# Editing a helical minibinder against a fungal acyl carrier protein

The target was a putative mitochondrial acyl carrier protein from Ascomycota. Its binding site was a mostly helical surface, with a small hydrophobic patch surrounded by acidic side chains.

Target sequence: MLSRFSSQLRFISAVRPVIPKFQPLRFYSVARPDAEKRILKVVSSFDKIQDPKKVTPTSTFANDLGLDSLDAVEVVMAIEEEFSIQIPDKDADEITSVGDAISYITKNPEAK

Starting binder sequence: NRSSRPERERAIKRIRRVRRRLLRIFRKKLKLAKDPAGLIKLIQKVREKIRRVLPRKEEKLKKQ

The two are predicted to dock like this:
């Protein structure tokens, strides 16, 4: 195929770990960079956001983005649809920032 | 066709979940309301958000 095989095999020849026959289901959750990118897009697309550039991984819904608790319901629902999950009401009430949402999604094994 | 019925049921469940959460927050804010003007604004916000979740009947029927 290609003369570049030696560069691709350099990593493999250093370490060959035993492949476990299973991994905990938690390792199939969405990786943090992917969750962050998708959540930033969902939140910045919300129609009450006046300045999408203020949407950052640390932005709070109320103080930084001007969203009230009723708006937060819609944002959390949009996140639920993006990741195909249902967030319990107790957990949804505690999601008050983009960072909270990212942390929740990365810890939720049901998130897709 | 018949494959759209489960998706419609899922949408109805989503609308009910949004309504439940909005009404829960509304009840908490209602207990803290101090004046009628603030209460009226709160009611209007909740009604508008519920309306935005509901599909428009004519458009949804035409697309099916």
């Amino acid at each position: 195929m290609l003369s570049r095989f030696s560069s691709q095999l350099r990593f493999i020849s250093a370490v060959r770990p035993v492949i476990p026959k299973f991994q905990p289901l938690r390792f199939y959750s969405v990786a943090r960079p992917d969750a962050e990118k998708r959540i930033l897009k969902v939140v910045s697309s919300f129609d009450k956001i006046q300045d999408p550039k203020k949407v950052t991984p640390t932005s709070t819904f109320a103080n930084d983005l001007g969203l009230d608790s009723l708006d937060a319901v819609e944002v959390v629902m949009a996140i639920e649809e993006e990741f195909s999950i249902q967030i319990p009401d107790k957990d949804a009430d505690e999601i008050t920032s983009v960072g909270d949402a990212i942390s929740y999604i990365t810890k939720n094994p049901e998130a897709k | 066709n018949r494959s759209s019925r489960p998706e419609r049921e899922r949408a109805i469940k989503r609308i009910r979940r949004v309504r439940r959460r909005l009404l829960r927050i509304f009840r908490k804010k209602l207990k803290l309301a101090k004046d009628p003007a603030g209460l009226i604004k709160l009611i209007q916000k909740v009604r508008e958000k519920i309306r935005r979740v509901l599909p428009r009947k004519e458009e949804k029927l035409k697309k099916q």

All structures and binding effects described here were computed, and none was measured.

Target L70, V73 and M77 formed the patch, with D47, D68, D71, E74, E80, E81, D89 and D93 around it. The 64-residue binder met this surface with two helices. Helix 1 laid V18, L22 and I25 on the patch and reached the acids with R14, R17, R20, R21 and R24, while helix 2 contributed K45, V46, K49 and R52. Each candidate was made from the best design so far, the incumbent, and compared with it. All edits were to the binder.

## The hydrophobic patch and its flanking arginines

The first candidate, R2P/I25V/V53H, was predicted to strengthen binding and became the incumbent. On helix 2, V53 had made no steady contact, whereas histidine hydrogen-bonded to target E74. The smaller valine at 25 kept the packing against target S69 and L70, and loop position 2 stayed out of the interface. A polar partner for an exposed carboxylate was the most visible explanation, though the edits were never separated.

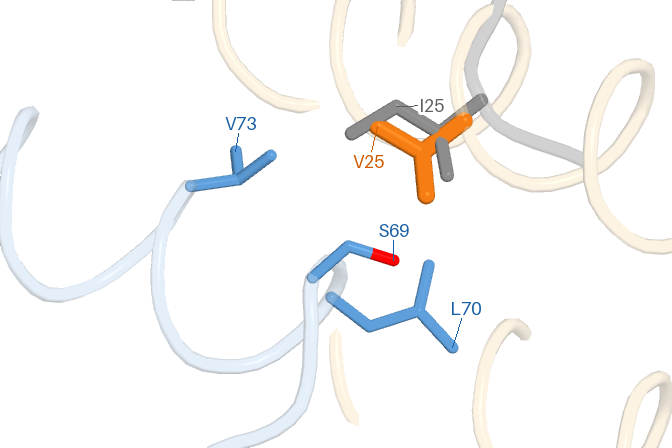
The I25V edit beside target S69, L70 and V73, with the old side chain in gray, the new one in orange and target residues in blue. These views use one predicted model apiece and draw its polar contacts as dashes; the description keeps to bonds found in a majority of the models.

R17F, on helix 1, weakened predicted binding and was dropped. The arginine had lain against target M77 and Q86 while forming a salt bridge with E80. With phenylalanine the binder could not be placed reliably, so there were no new contacts to inspect. Either the missing charge or the rigid ring could have been responsible, and this candidate alone did not distinguish them.

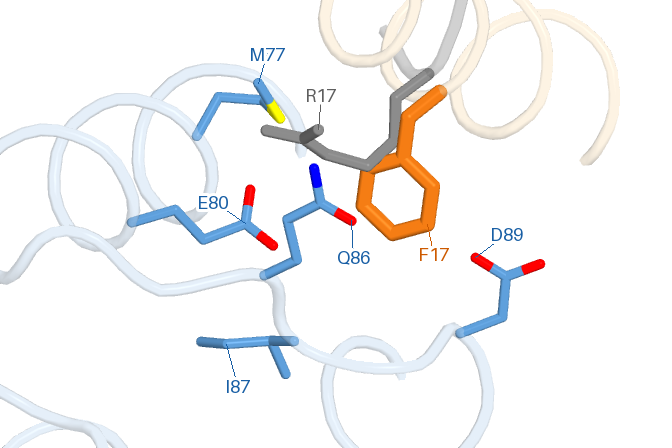
Position 17 in R17F, with target M77, E80, Q86, I87 and D89.

R20Q/R21Q/R52E was predicted to weaken binding greatly, and the incumbent stayed. Binder R20 had paired with target D89, and binder R52 with target D47 and E74. Binder R21 had been especially involved, resting on target V73 and M77, bridging to E80 and D89, and hydrogen-bonding to the backbone of I87. No dependable pose emerged after the edits. Removing so much positive charge opposite an acidic surface, while adding a carboxylate, was a likely cause, but the loss could not be assigned to any one edit.

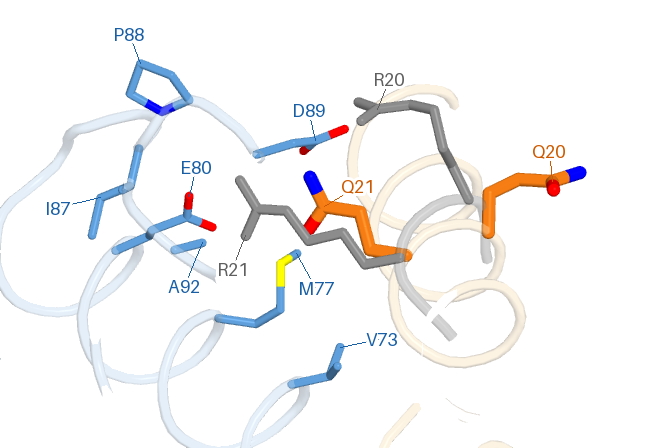
R20Q and R21Q laid onto the earlier design's pose, near target V73, M77, E80, I87 and D89.

The combination R21F/K29H/K49Y also weakened predicted binding and was set aside. Binder F21 packed against target V73, E74 and M77 but had none of the arginine's polar bonds. Binder Y49 kept only packing on target E74, where lysine had bridged to D71 and E74 and touched L70. At 29, histidine retained the lysine's contact with target L70 and added a hydrogen bond to S69. The pose also shifted: binder R17 lost target M77, E80 and Q86, binder R20 took over the latter two, and binder R24 met target V73. Aromatic packing apparently made a poor substitute for the charge pairs.

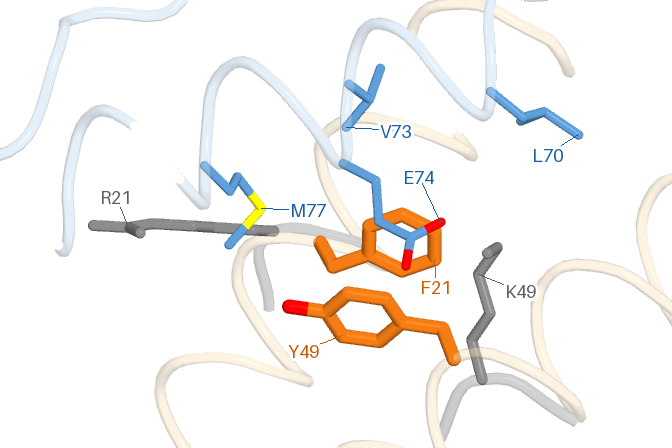
R21F and K49Y with target L70, V73, E74 and M77, the old binder laid onto the new pose.

## The acidic rim

Reversing a charge on helix 2 with K45E was predicted to strengthen binding, and the edit was carried forward. The lysine had formed a salt bridge with target D68 and leaned on L70. Glutamate kept that packing but sat near target D68 and D71, where repulsion would be expected. The contacts did not explain the gain. An acid may have suited a binder helix already crowded with basic residues, but that remained conjecture.

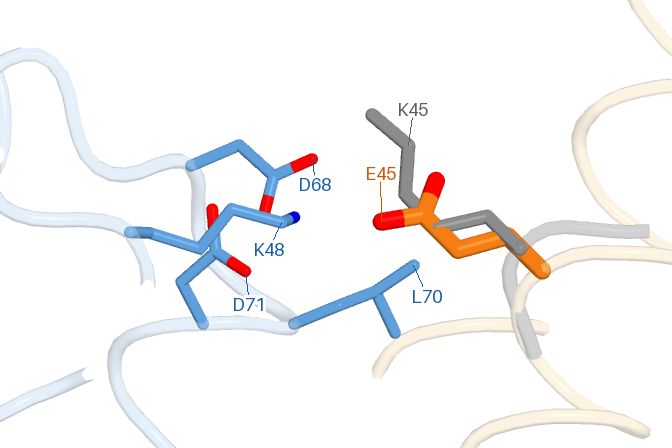
K45E among target K48, D68, L70 and D71.

R17T left predicted binding essentially unchanged and was not adopted. Threonine still touched target M77, but gave up the salt bridge to E80 and the packing on Q86. That bridge therefore looked dispensable, perhaps because binder R21 also paired with target E80. In this light, the earlier trouble with phenylalanine more probably came from its bulk or shape than from the lost charge.

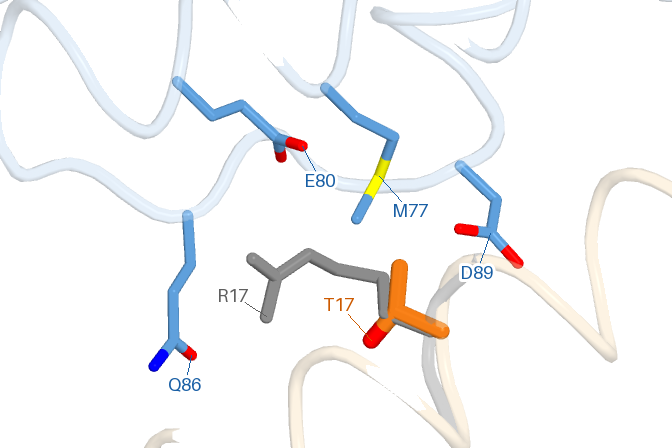
R17T shown with target M77, E80, Q86 and D89.

One helical turn along, R20H was predicted to weaken binding, so arginine was retained. The salt bridge to target D89 became a hydrogen bond. Elsewhere, binder V25 gained contact with target V73 and binder K28 paired with target D93, while binder L22 came off target L70. Histidine is shorter and usually neutral, and it plausibly matched the aspartate less well, with the rearranged contacts failing to compensate.

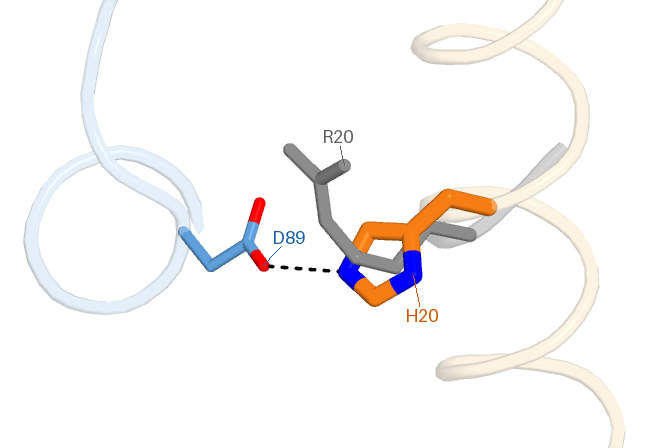
R20H opposite target D89.

## Around target S69 and L70

With E7L/K29R/K49R, predicted binding weakened and the incumbent held. Position 7 had no stable contact before or after. Binder K29 had rested on target L70, whereas arginine only grazed D68, S69 and L70. Binder R49 preserved the bridges to target D71 and E74 but no longer packed on E74, and binder E45 ceased to lie near target D71. Looser packing was a possible cause, although no single edit could be blamed.

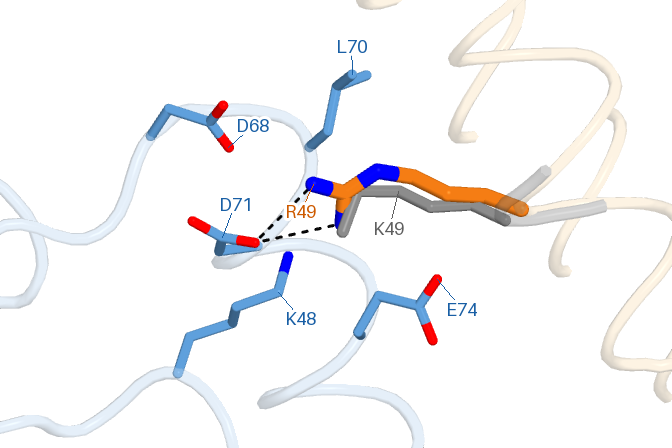
K49R with target K48, D68, L70, D71 and E74 around it.

The single edit K29I was predicted to weaken binding severely and was rejected. The lysine's only steady contact had been with target L70, which might have suggested that a hydrophobic residue would serve. Yet the isoleucine variant had no trustworthy pose. A short, branched side chain may have lacked the reach of lysine, or the positive charge may have mattered near the acidic rim.

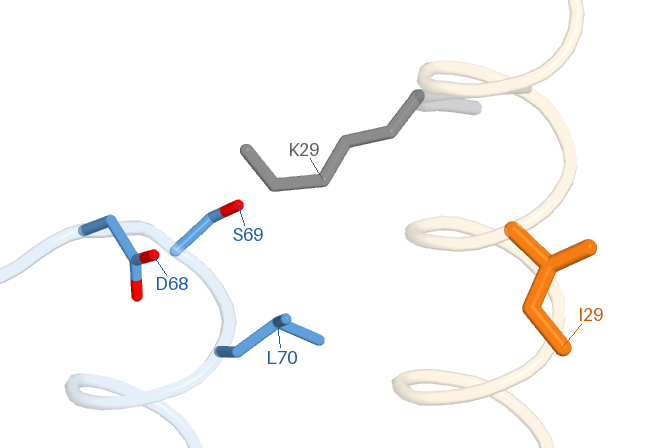
K29I superposed on the earlier design's pose, beside target D68, S69 and L70.

K29Q likewise caused a large predicted weakening and was not kept. Glutamine hydrogen-bonded to target S69 but lost the lysine's packing on L70. An unbranched polar side chain was thus insufficient too, suggesting that the position needed the long aliphatic stem of lysine, its charge, or both.

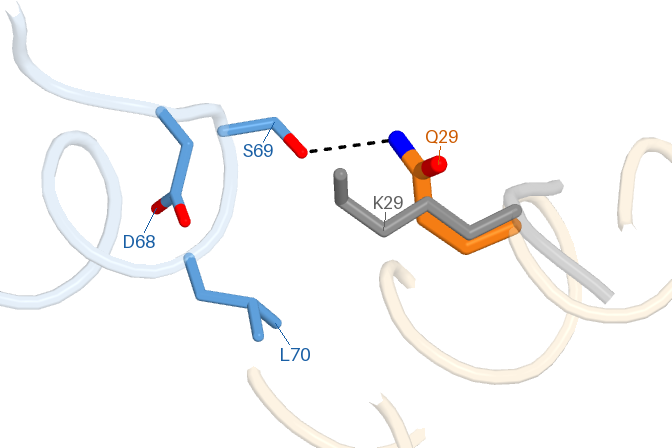
K29Q next to target D68, S69 and L70.

K29R/K41A/P55D was predicted to weaken binding sharply, leaving the incumbent in place. Binder R29 exchanged packing on target L70 for a salt bridge to D68, while positions 41 and 55 on helix 2 made no lasting contact in either form. Binder K60 gained a bridge to target E81, but binder H53 lost its hydrogen bond to target E74. The result fitted the idea that charge alone was not enough at 29, although the helix 2 edits could equally have done the damage.

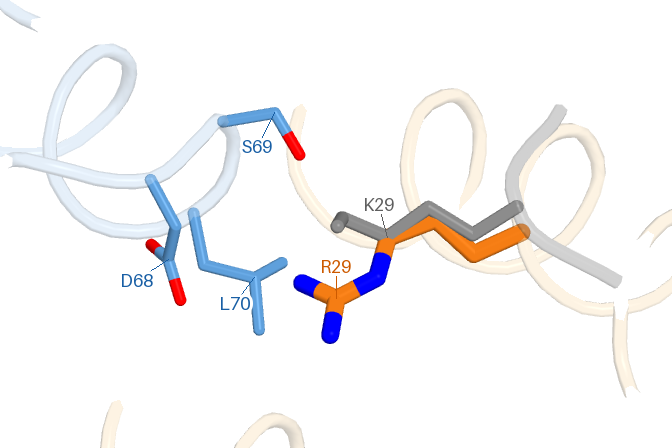
K29R in relation to target D68, S69 and L70.

## Along helix 1

V18L/D35S/L61A made no appreciable difference to predicted binding, and none of these edits was carried forward. Leucine at 18 sat against target M77 just as valine had. Position 35 in the loop and position 61 on helix 2 stayed off the target throughout. There seemed to be room for a somewhat larger aliphatic residue at 18, unless opposing effects had cancelled.

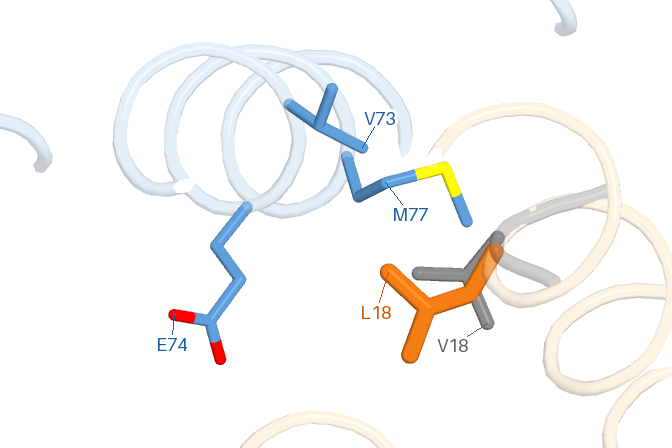
V18L facing target V73, E74 and M77.

For K28M, the prediction was greatly weakened binding, so lysine stayed. It had no steady target contact in the incumbent, yet with methionine the complex could not be modelled with confidence. Direct contacts offered no explanation. Binder K28 had reached target D93 in the R20H candidate, so a transient or longer-range attraction to that side of the rim was conceivable.

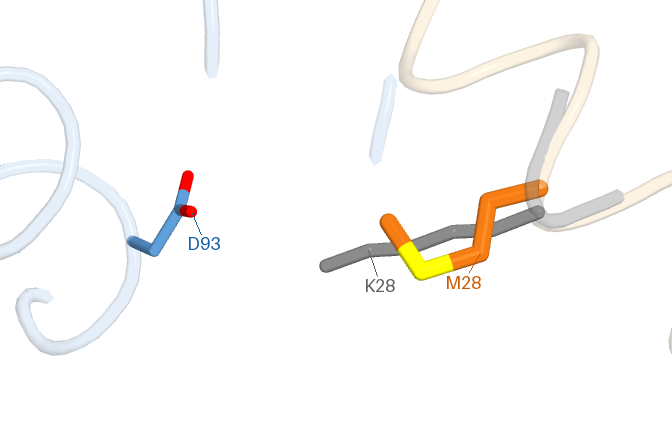
K28M laid onto the earlier design's pose, with target D93.

Nearer the start of the helix, R14N was predicted to weaken binding by a wide margin and was discarded. Asparagine maintained contact with target M77 but lost the arginine's salt bridge to E81, and binder R21 also slipped off target M77. The long, charged side chain probably helped to secure this end of the interface, and asparagine's lower helix propensity may have added to the cost.

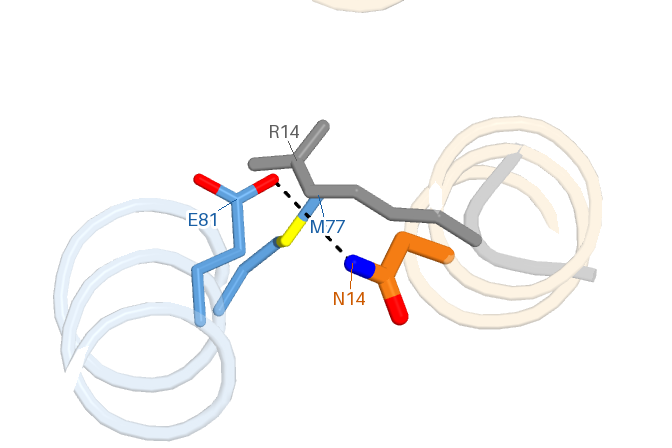
R14N alongside target M77 and E81.

## Helix 2 and the periphery

K49R/L54V/K57E was predicted to strengthen binding and replaced the incumbent. Binder R49 kept the bridge to target D71, packed on L70 and D71, and added a hydrogen bond to the L70 backbone, while remaining near the like charge of target K48. Binder positions 49 and 52 both released target E74, which instead paired with binder R56 and packed against binder H53. Farther along, binder K60 settled against target E81. Position 54 still made no steady contact, and the new binder E57 lay close to target E81 despite their shared charge.

Engagement of more of helix 2 was a reasonable explanation for the gain. K49R had also appeared in a losing combination and was never tried alone, so the credit belonged to the set.

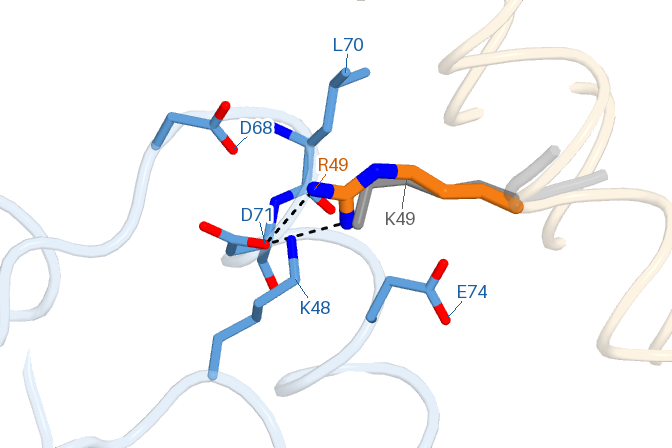
The K49R substitution near target K48, D68, L70, D71 and E74.

On its own, L61A weakened predicted binding substantially and was rejected. Neither leucine nor alanine touched the target steadily, but binder R56 lost its bridge to target E74, and binder K60 lost both its bridge and its packing with target E81. The leucine may have supported this stretch of helix in its bound position. That would fit the same edit's presence in a neutral combination earlier, when the incumbent had not yet made those contacts.

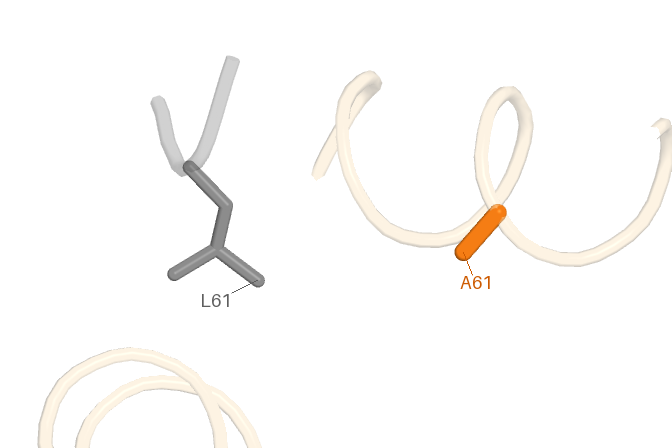
L61A with the old binder laid onto the new pose and no target residue near enough to draw.

N1S had a neutral effect on predicted binding, and the incumbent was retained. This loop residue at the amino terminus made no persistent target contact as either asparagine or serine, consistent with the lack of change.

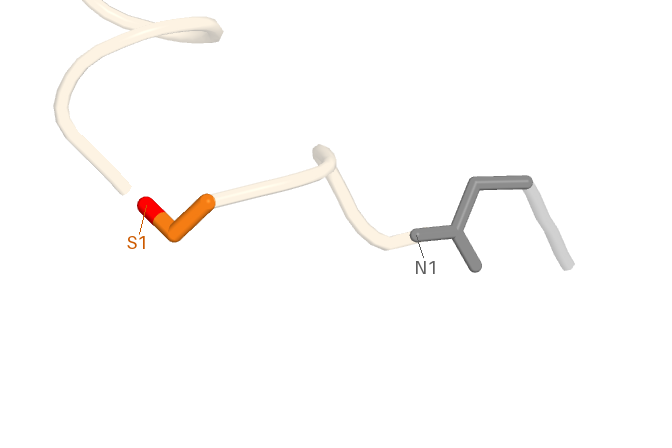
N1S with the old binder superposed on the new pose, too far from the target for any of its residues to appear.

## What the target asked of a binder

The best design overall carried R2P/I25V/K45E/K49R/V53H/L54V/K57E. It was predicted to bind far more strongly than the starting design, and its interface was modelled with confidence.

Final binder sequence: NPSSRPERERAIKRIRRVRRRLLRVFRKKLKLAKDPAGLIKLIQEVRERIRRHVPREEEKLKKQ

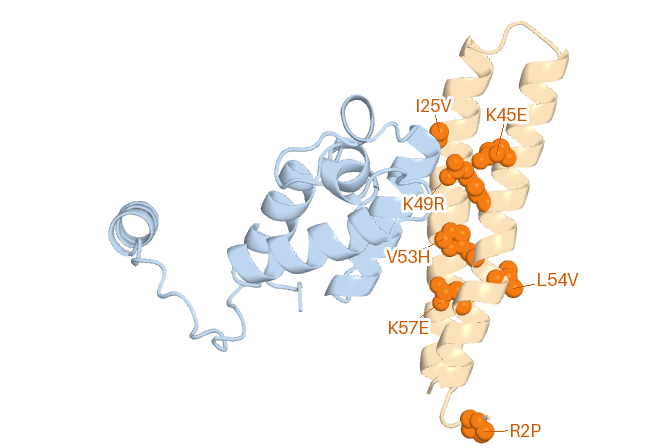
The whole final complex, with the target in pale blue, the binder in pale orange and side chains that differ from the start as orange spheres.

The predictions favored an aliphatic center bordered by long basic side chains. Binder V18, L22, V25 and V46 covered the patch of target L70, V73 and M77. On helix 1, R20, R21 and R24 engaged target E80, D89 and D93 between them, with R21 also supplying packing and a backbone hydrogen bond. Lysine was preferred at 28 and 29, whereas position 17 accepted threonine as well as arginine. Arginine was much preferred to asparagine at 14, although it was not among the final steady contacts. Binder L22, R24 and V46 were never edited, so their roles rested on the modelled structure alone.

On helix 2, the favored arrangement paired R49 with target D71, R52 with target D47, H53 and R56 with target E74, and K60 with target E81, apparently with indirect support from binder L61. Glutamate outperformed lysine at 45, so more positive charge was not always better. The predictions argued against trading the arginines at 17, 20 and 21 for rings, removing several basic residues together, or assuming that a residue without a target contact was free to change.